User: The target is an AMP-binding protein from Enterobacteriaceae.

Target sequence: DPRTSARLIQRHRVSVVHFVPSMLNLFVEYLEMKQDPRLTASLRLVFSSGEKLTVHSVARFYQSVAQGDLINLYGPTEAAIDVSH

Starting binder sequence: QILLNLLKEAKIEGIKIEEAGDFIMFSYDDDDDDDDGPLYLILFGGVSEEEAAIIVATFIAIVKEKKEKKKKQ

Backbone model:
Amino acid sequence: DPRTSARLIQRHRVSVVHFVPSMLNLFVEYLEMKQDPRLTASLRLVFSSGEKLTVHSVARFYQSVAQGDLINLYGPTEAAIDVSH
Amino acid sequence: QILLNLLKEAKIEGIKIEEAGDFIMFSYDDDDDDDDGPLYLILFGGVSEEEAAIIVATFIAIVKEKKEKKKKQ
């Protein structure tokens, strides 16, 4: 439930979170609907695992999440900690 | 195994590990007066042990970085 996940992230000021790709997509869709950057203001890293992420999904993540980097554990993204700029 | 070793390392670093229904929470909260606040990791179900090990290891590295930042004060 992406609403519950967002509440936990905001309430506890979660720094690192993991979602399977299906949950990540739902979470991003929820963030796009709410358009409230406070929900993700504390995040530093978001892990996604189990399936490959598309370029589209990565773009949606960075457009919706206030801050933090997305790391895909399934793909060859060992440089994901490098903030890419 | 690798994950078990990482859990032991987390406890040595002062990271609390709590199970809460469908997820596991890791937290690090020092008593110092820094403005960064506590660090939290939430693992939802559905990860393999190998994936969990990578995530936990990364969180431990973040905690260690926070500790090194305070030593340089």

Advisor: All structures and binding effects here are computed predictions, not measurements.

User: Quick check on p.Val63Ile in the binder: gain, loss, or wash?

Advisor: A predicted wash. Position 63 is in the binder's second helix, and neither valine nor the larger isoleucine keeps steady contact with the target. The starting binder remains the parent sequence.

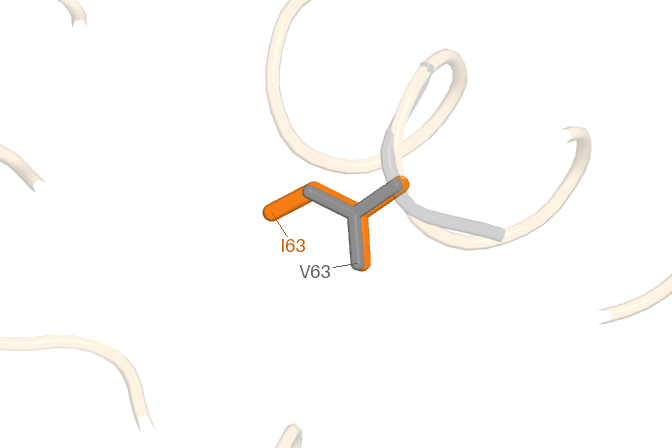
Close-up of p.Val63Ile, with the old side chain gray and the new one orange; target residues, blue in these close-ups, are too distant to appear here. In every panel, a dashed line is a polar contact in that particular model; some don't hold up in repeat predictions, and the text doesn't count them.

User: How would you rate p.Asp36Glu together with p.Ile55Tyr?

Advisor: Harmful, the prediction says, so neither is kept. Binder Asp36, in a loop, only grazes target Arg44, while Ile55 in the second helix rests against target His18, Phe47 and Leu73. The mutant cannot be placed reliably on the target. Tyrosine may be too bulky, but this design cannot separate the two mutations.

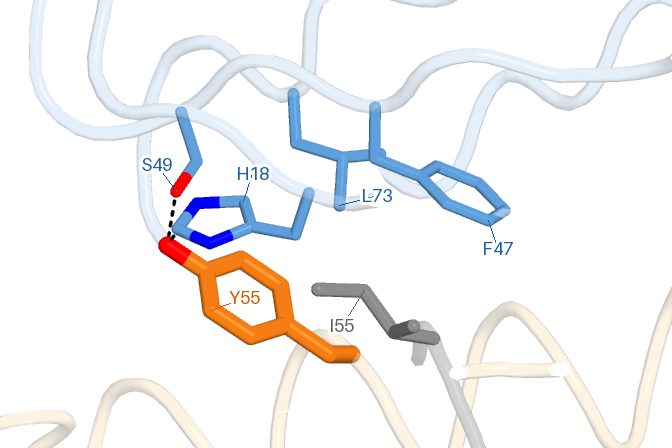
The p.Ile55Tyr mutation beside target His18, Phe47, Ser49 and Leu73.

User: Would p.Leu39Met with p.Ile42Leu tighten or loosen the grip on the target?

Advisor: Neither, as modelled, and the parent sequence stays. Both lie in the binder's third strand. Residue 39 brushes target Ser15 either way. Residue 42 trades side-chain contact with target Leu8 and Val14 for Val17, and its backbone hydrogen bond moves from target Val16 to His18.

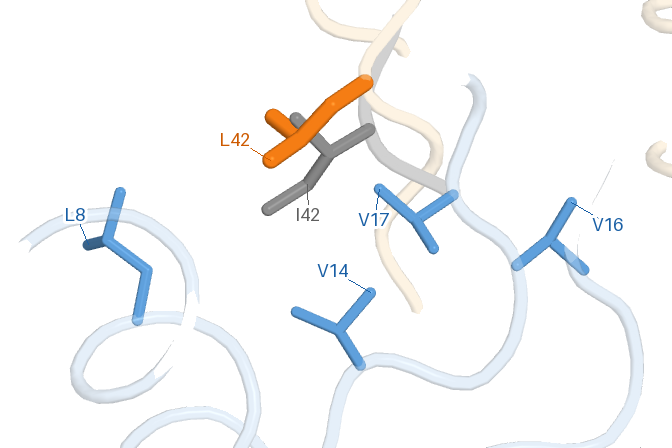
The p.Ile42Leu mutation with target Leu8, Val14, Val16 and Val17.

User: Is p.Gly46Pro a gain, a loss, or a wash?

Advisor: A large predicted gain. Glycine in this binder loop hardly reaches target Val20, whereas proline settles against it. Binder Phe44 also gains contact with target Ile9 and a backbone hydrogen bond with target His18, and binder Glu65 forms a salt bridge to target Arg44. Proline's ring plausibly adds nonpolar surface and steadies the end of the neighboring strand. This design becomes the parent sequence.

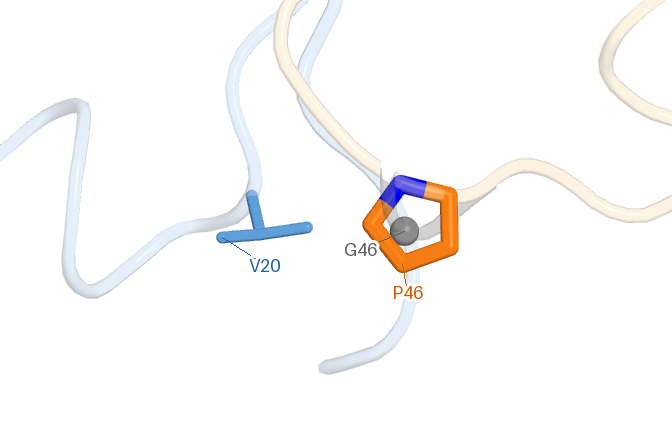
The p.Gly46Pro mutation beside target Val20.

User: Rate p.Phe44Asn plus p.Gly45Gln for binding.

Advisor: Harmful, by prediction, and both are dropped. Phe44, on the binder's third strand, nestles among target Ser5, Leu8, Ile9, Val17 and Phe19. Asparagine gives those up, touching and hydrogen-bonding only to target His18. In the adjoining loop, Gln45 loses glycine's faint contact with that histidine. Uncovering a mostly hydrophobic patch is the likely cost, though neither mutation is isolated.

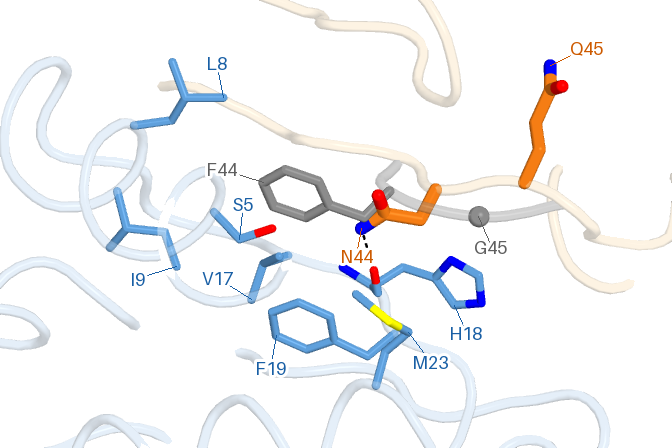
The p.Phe44Asn and p.Gly45Gln mutations with target Ser5, Leu8, Ile9, Val17, His18, Phe19 and Met23.

User: Would p.Ile55Asp tighten or loosen the grip?

Advisor: Loosen it greatly, in the prediction. Isoleucine lies against target His18, Phe47 and Leu73, but with aspartate no dependable binding arrangement emerges. Burying a charge against that largely nonpolar surface is probably costly. Ile55 stays.

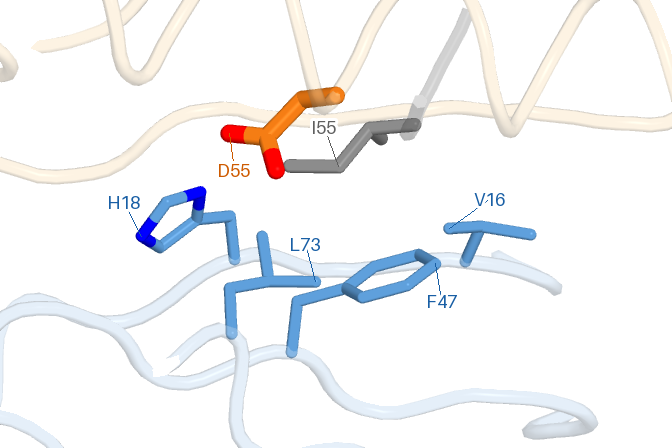
The p.Ile55Asp mutation with target Val16, His18, Phe47 and Leu73.

User: Quick check on p.Glu51Ser: gain, loss, or wash?

Advisor: A computed gain, and it joins the parent sequence. Glu51, in the binder's second helix, hydrogen-bonds to target Ser49 and leans on both it and Leu73; serine only skims them. Elsewhere, binder Tyr40 gains a hydrogen bond to target His12 and the Phe44 backbone gains one to target His18, while Glu65 loses its salt bridge. The smaller residue may let the binder's strand seat better, since the local contacts alone don't explain the gain.

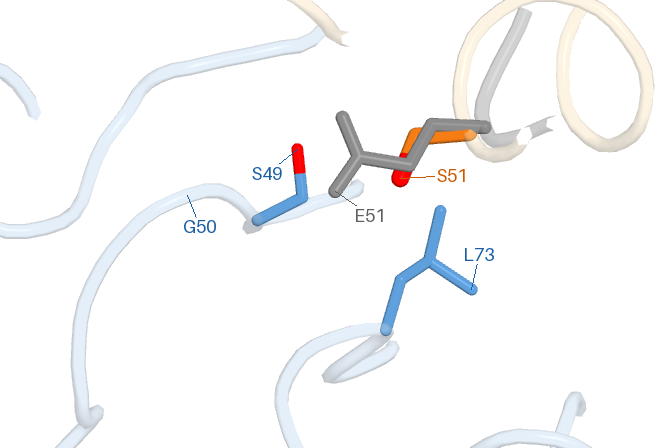
The p.Glu51Ser mutation near target Ser49, Gly50 and Leu73.

User: How does p.Lys67Ile rate?

Advisor: Harmful, as modelled, so Lys67 stays. Neither residue at this second-helix position holds a contact with the target. Binder Glu65 regains its salt bridge to target Arg44, and binder Tyr40 loses its hydrogen bond to target His12, so the effect appears indirect.

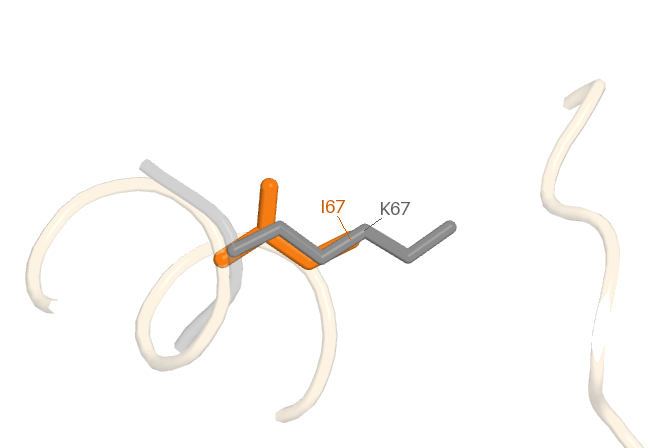
The p.Lys67Ile mutation, with no target residue near enough to draw.

User: Does p.Ile55Leu tighten or loosen the hold?

Advisor: It is predicted to loosen it sharply, and is not kept. Leucine meets target His18, Phe47 and Leu73 just as isoleucine does. Binder Ser51 gains a hydrogen bond to target Ser49, while binder Phe44 loses target Ile9. These shifts hardly explain so large a drop; isoleucine's particular branching may fit in a way that hydrophobicity alone cannot replace.

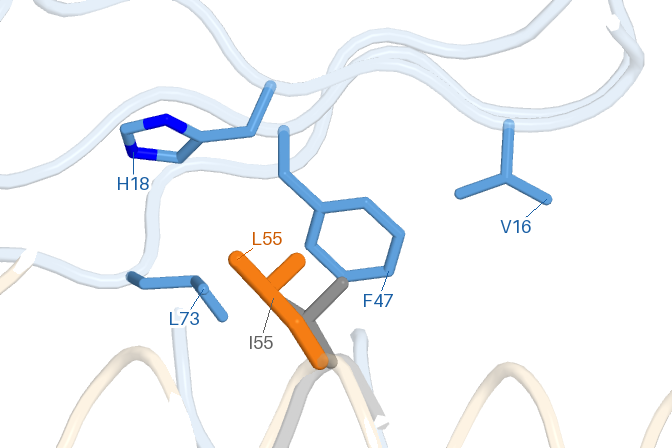
The p.Ile55Leu mutation with target Val16, His18, Phe47 and Leu73.

User: And p.Ile42Leu on its own: gain, loss, or wash?

Advisor: A large predicted loss, so Ile42 stays. Both residues touch target Val14 and make backbone hydrogen bonds with target Val16 and His18. However, binder Tyr40 loses its bond to target His12, and binder Phe44 exchanges target Ile9 for Met23. The same mutation is neutral alongside p.Leu39Met in the starting binder, so its cost seems to depend on the surrounding sequence.

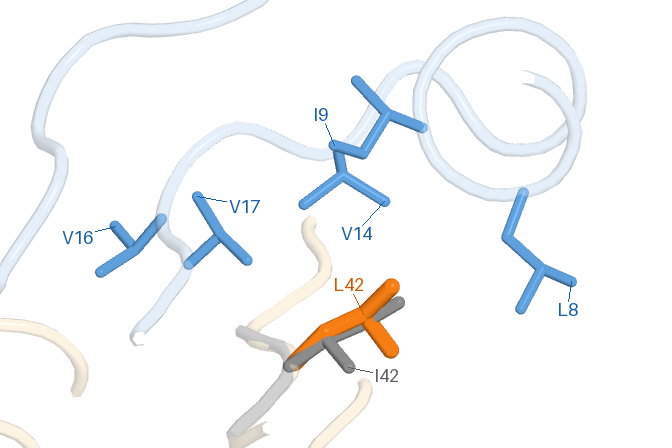
The p.Ile42Leu mutation with target Leu8, Ile9, Val14, Val16 and Val17.

User: Rate p.Gln1Ser combined with p.Thr58His.

Advisor: Beneficial, by prediction, and both enter the parent sequence. The binder's first residue has no lasting target contact either way. In the second helix, Thr58 touches target Phe47, while histidine reaches target Leu45 as well. Binder Ile62 picks up target Arg44, though binder Phe44 loses target Ile9. The broader reach of the ring is a plausible cause, but neither mutation is tested alone.

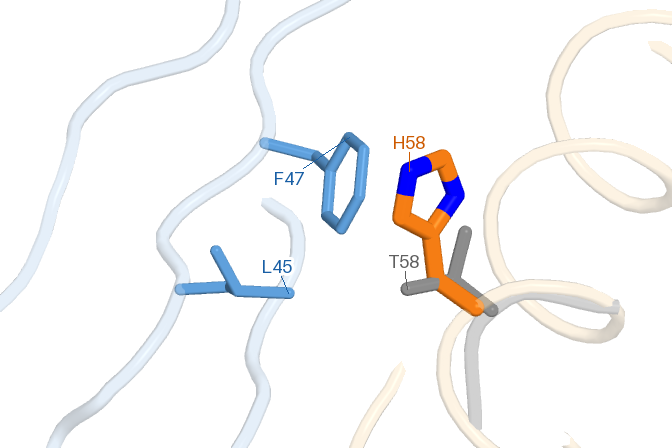
The p.Thr58His mutation beside target Leu45 and Phe47.

User: Would p.Ile55Gln tighten or loosen the grip?

Advisor: Loosen it severely, as computed. In place of isoleucine's fit against target His18, Phe47 and Leu73, there is no trustworthy placement of the binder. A flexible polar amide probably suits this patch poorly. The parent sequence is unchanged.

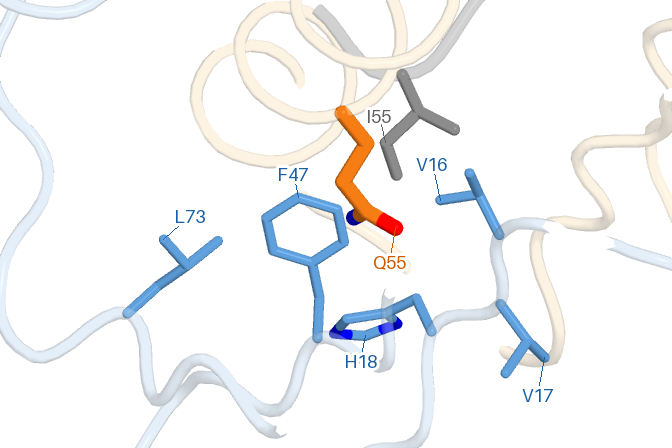
The p.Ile55Gln mutation with target Val16, Val17, His18, Phe47 and Leu73.

User: Quick check on p.Lys11Gly with p.Glu50Ala: gain, loss, or wash?

Advisor: A predicted loss, and neither is carried forward. These positions, in the binder's first and second helices respectively, make no stable target contact before or after, so the contacts offer no explanation. Glycine can destabilize a helix, but either mutation could be responsible.

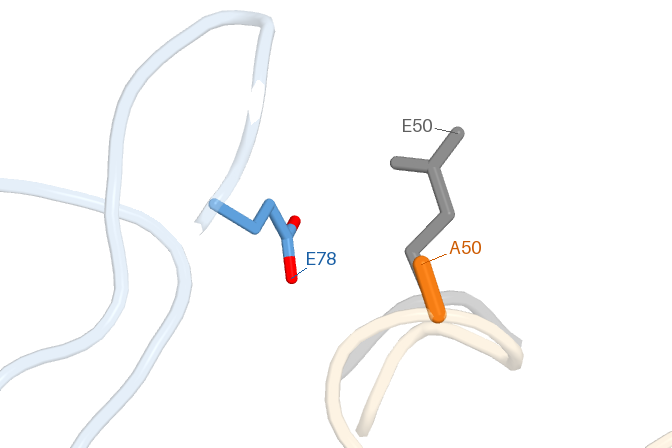
The p.Glu50Ala mutation with target Glu78.

User: How would you rate p.Tyr40Leu?

Advisor: Harmful, according to the prediction. On the binder's third strand, leucine preserves the contacts with target His12 and Val14 and the backbone pairing with target Ser15 and Val16. It lacks tyrosine's hydroxyl, however, and the missing hydrogen bond to His12 may account for the loss. Tyr40 stays.

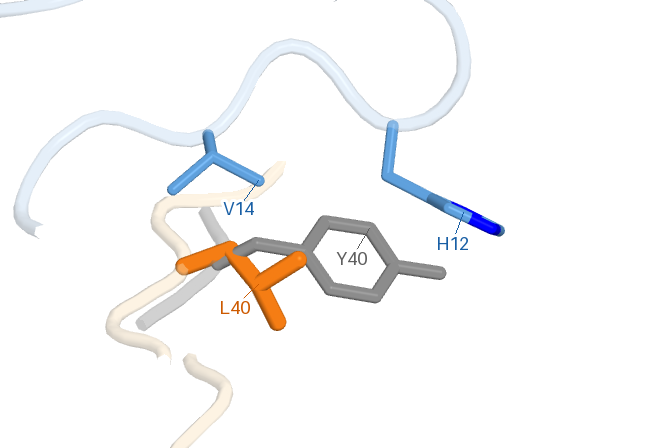
The p.Tyr40Leu mutation beside target His12 and Val14.

User: Does p.Ile62Met tighten or loosen the hold?

Advisor: Neither, as modelled. From the binder's second helix, methionine keeps the contact with target Arg44 and extends to target Val16, but binder Tyr40 loses its hydrogen bond to target His12. The changes may offset each other, and the parent sequence keeps Ile62.

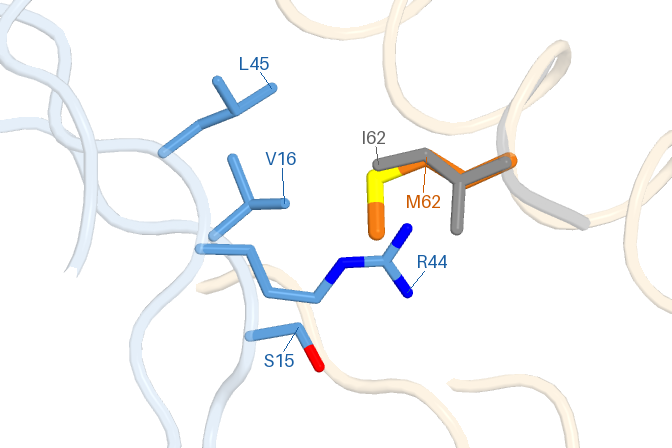
The p.Ile62Met mutation with target Ser15, Val16, Arg44 and Leu45.

User: Is p.Ile55Ser a gain, a loss, or a wash?

Advisor: A computed loss, so it is set aside. Serine still touches target His18 and Phe47 and adds a hydrogen bond to His18, but no longer reaches target Leu73. Binder Phe44 regains target Ile9 and loses a backbone hydrogen bond to His18. Serine's new bond may only partly make up for isoleucine's close fit.

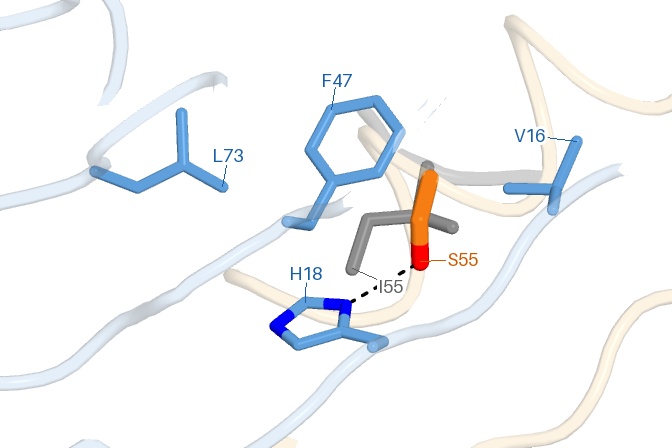
The p.Ile55Ser mutation with target Val16, His18, Phe47 and Leu73.

User: Rate p.Ile54Pro for binding.

Advisor: Very harmful, by prediction. Binder Ile54 sits against target Leu73, which proline scarcely reaches. Proline also lacks the backbone amide hydrogen a helix relies on, so it may distort the second helix right beside Ile55. Binder Phe44 recovers its contact with target Ile9, but the mutation is not kept.

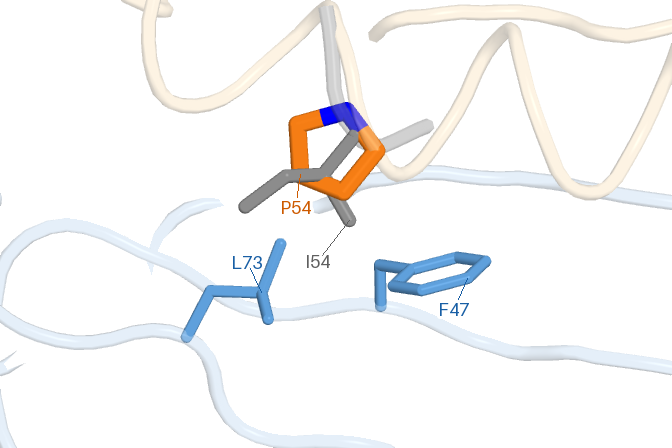
The p.Ile54Pro mutation near target Phe47 and Leu73.

User: Would p.Leu43Ile tighten or loosen the grip?

Advisor: Neither is expected. Both side chains on the binder's third strand lie against target His18, suggesting that this contact tolerates either branching pattern. Leu43 stays.

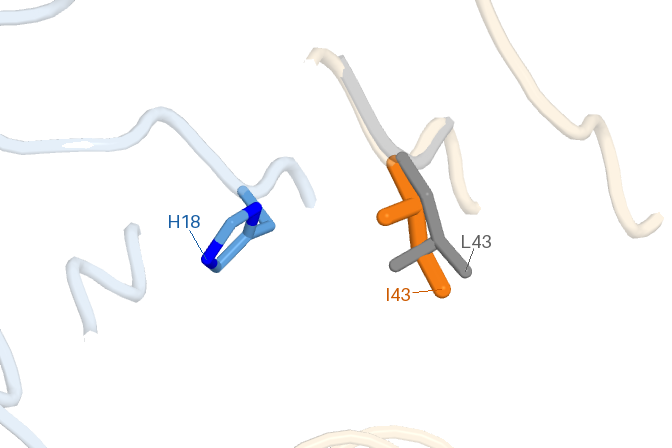
The p.Leu43Ile mutation beside target His18.

User: Which design is best overall, and what does this target want from a binder?

Advisor: The best carries p.Gln1Ser, p.Gly46Pro, p.Glu51Ser and p.Thr58His. Its predicted binding is far better than the starting binder's, and its interface is modelled with confidence.

Final sequence: SILLNLLKEAKIEGIKIEEAGDFIMFSYDDDDDDDDGPLYLILFGPVSEESAAIIVAHFIAIVKEKKEKKKKQ

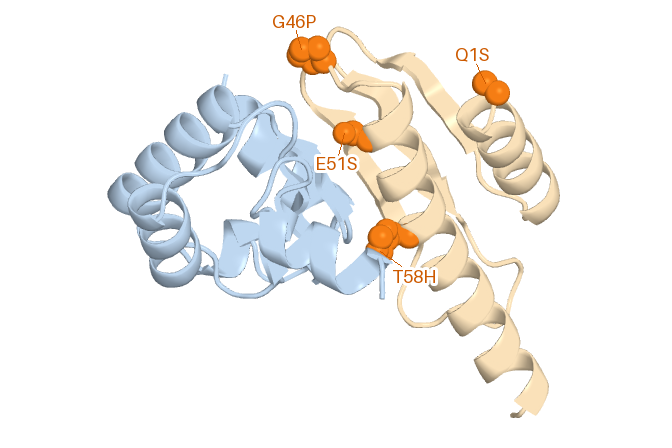
The whole final complex, with the target pale blue, the binder pale orange and the side chains that differ from the start as orange spheres.

The predictions favor a binder strand whose backbone pairs with target Ser15, Val16 and His18. Along it, they prefer Tyr40, which can hydrogen-bond to target His12; Ile42 against target Val14; and aromatic Phe44 over target Ser5, Leu8, Val17 and Phe19. Binder position 43 accepts leucine or isoleucine, and proline at loop position 46 suits target Val20.

On the binder's second helix, they favor Ile54 against target Leu73 and especially Ile55 against target His18, Phe47 and Leu73. Small serine is preferred to glutamate at 51. His58 spans target Leu45 and Phe47, although its benefit is seen only together with Ser1.

The predictions argue against charged or polar residues at binder position 55, proline at 54 and leucine at 40, and probably against a small polar residue at 44. Even leucine for isoleucine is costly at 55, and at 42 when made alone, so this target appears to want a particular side-chain shape as well as a nonpolar surface.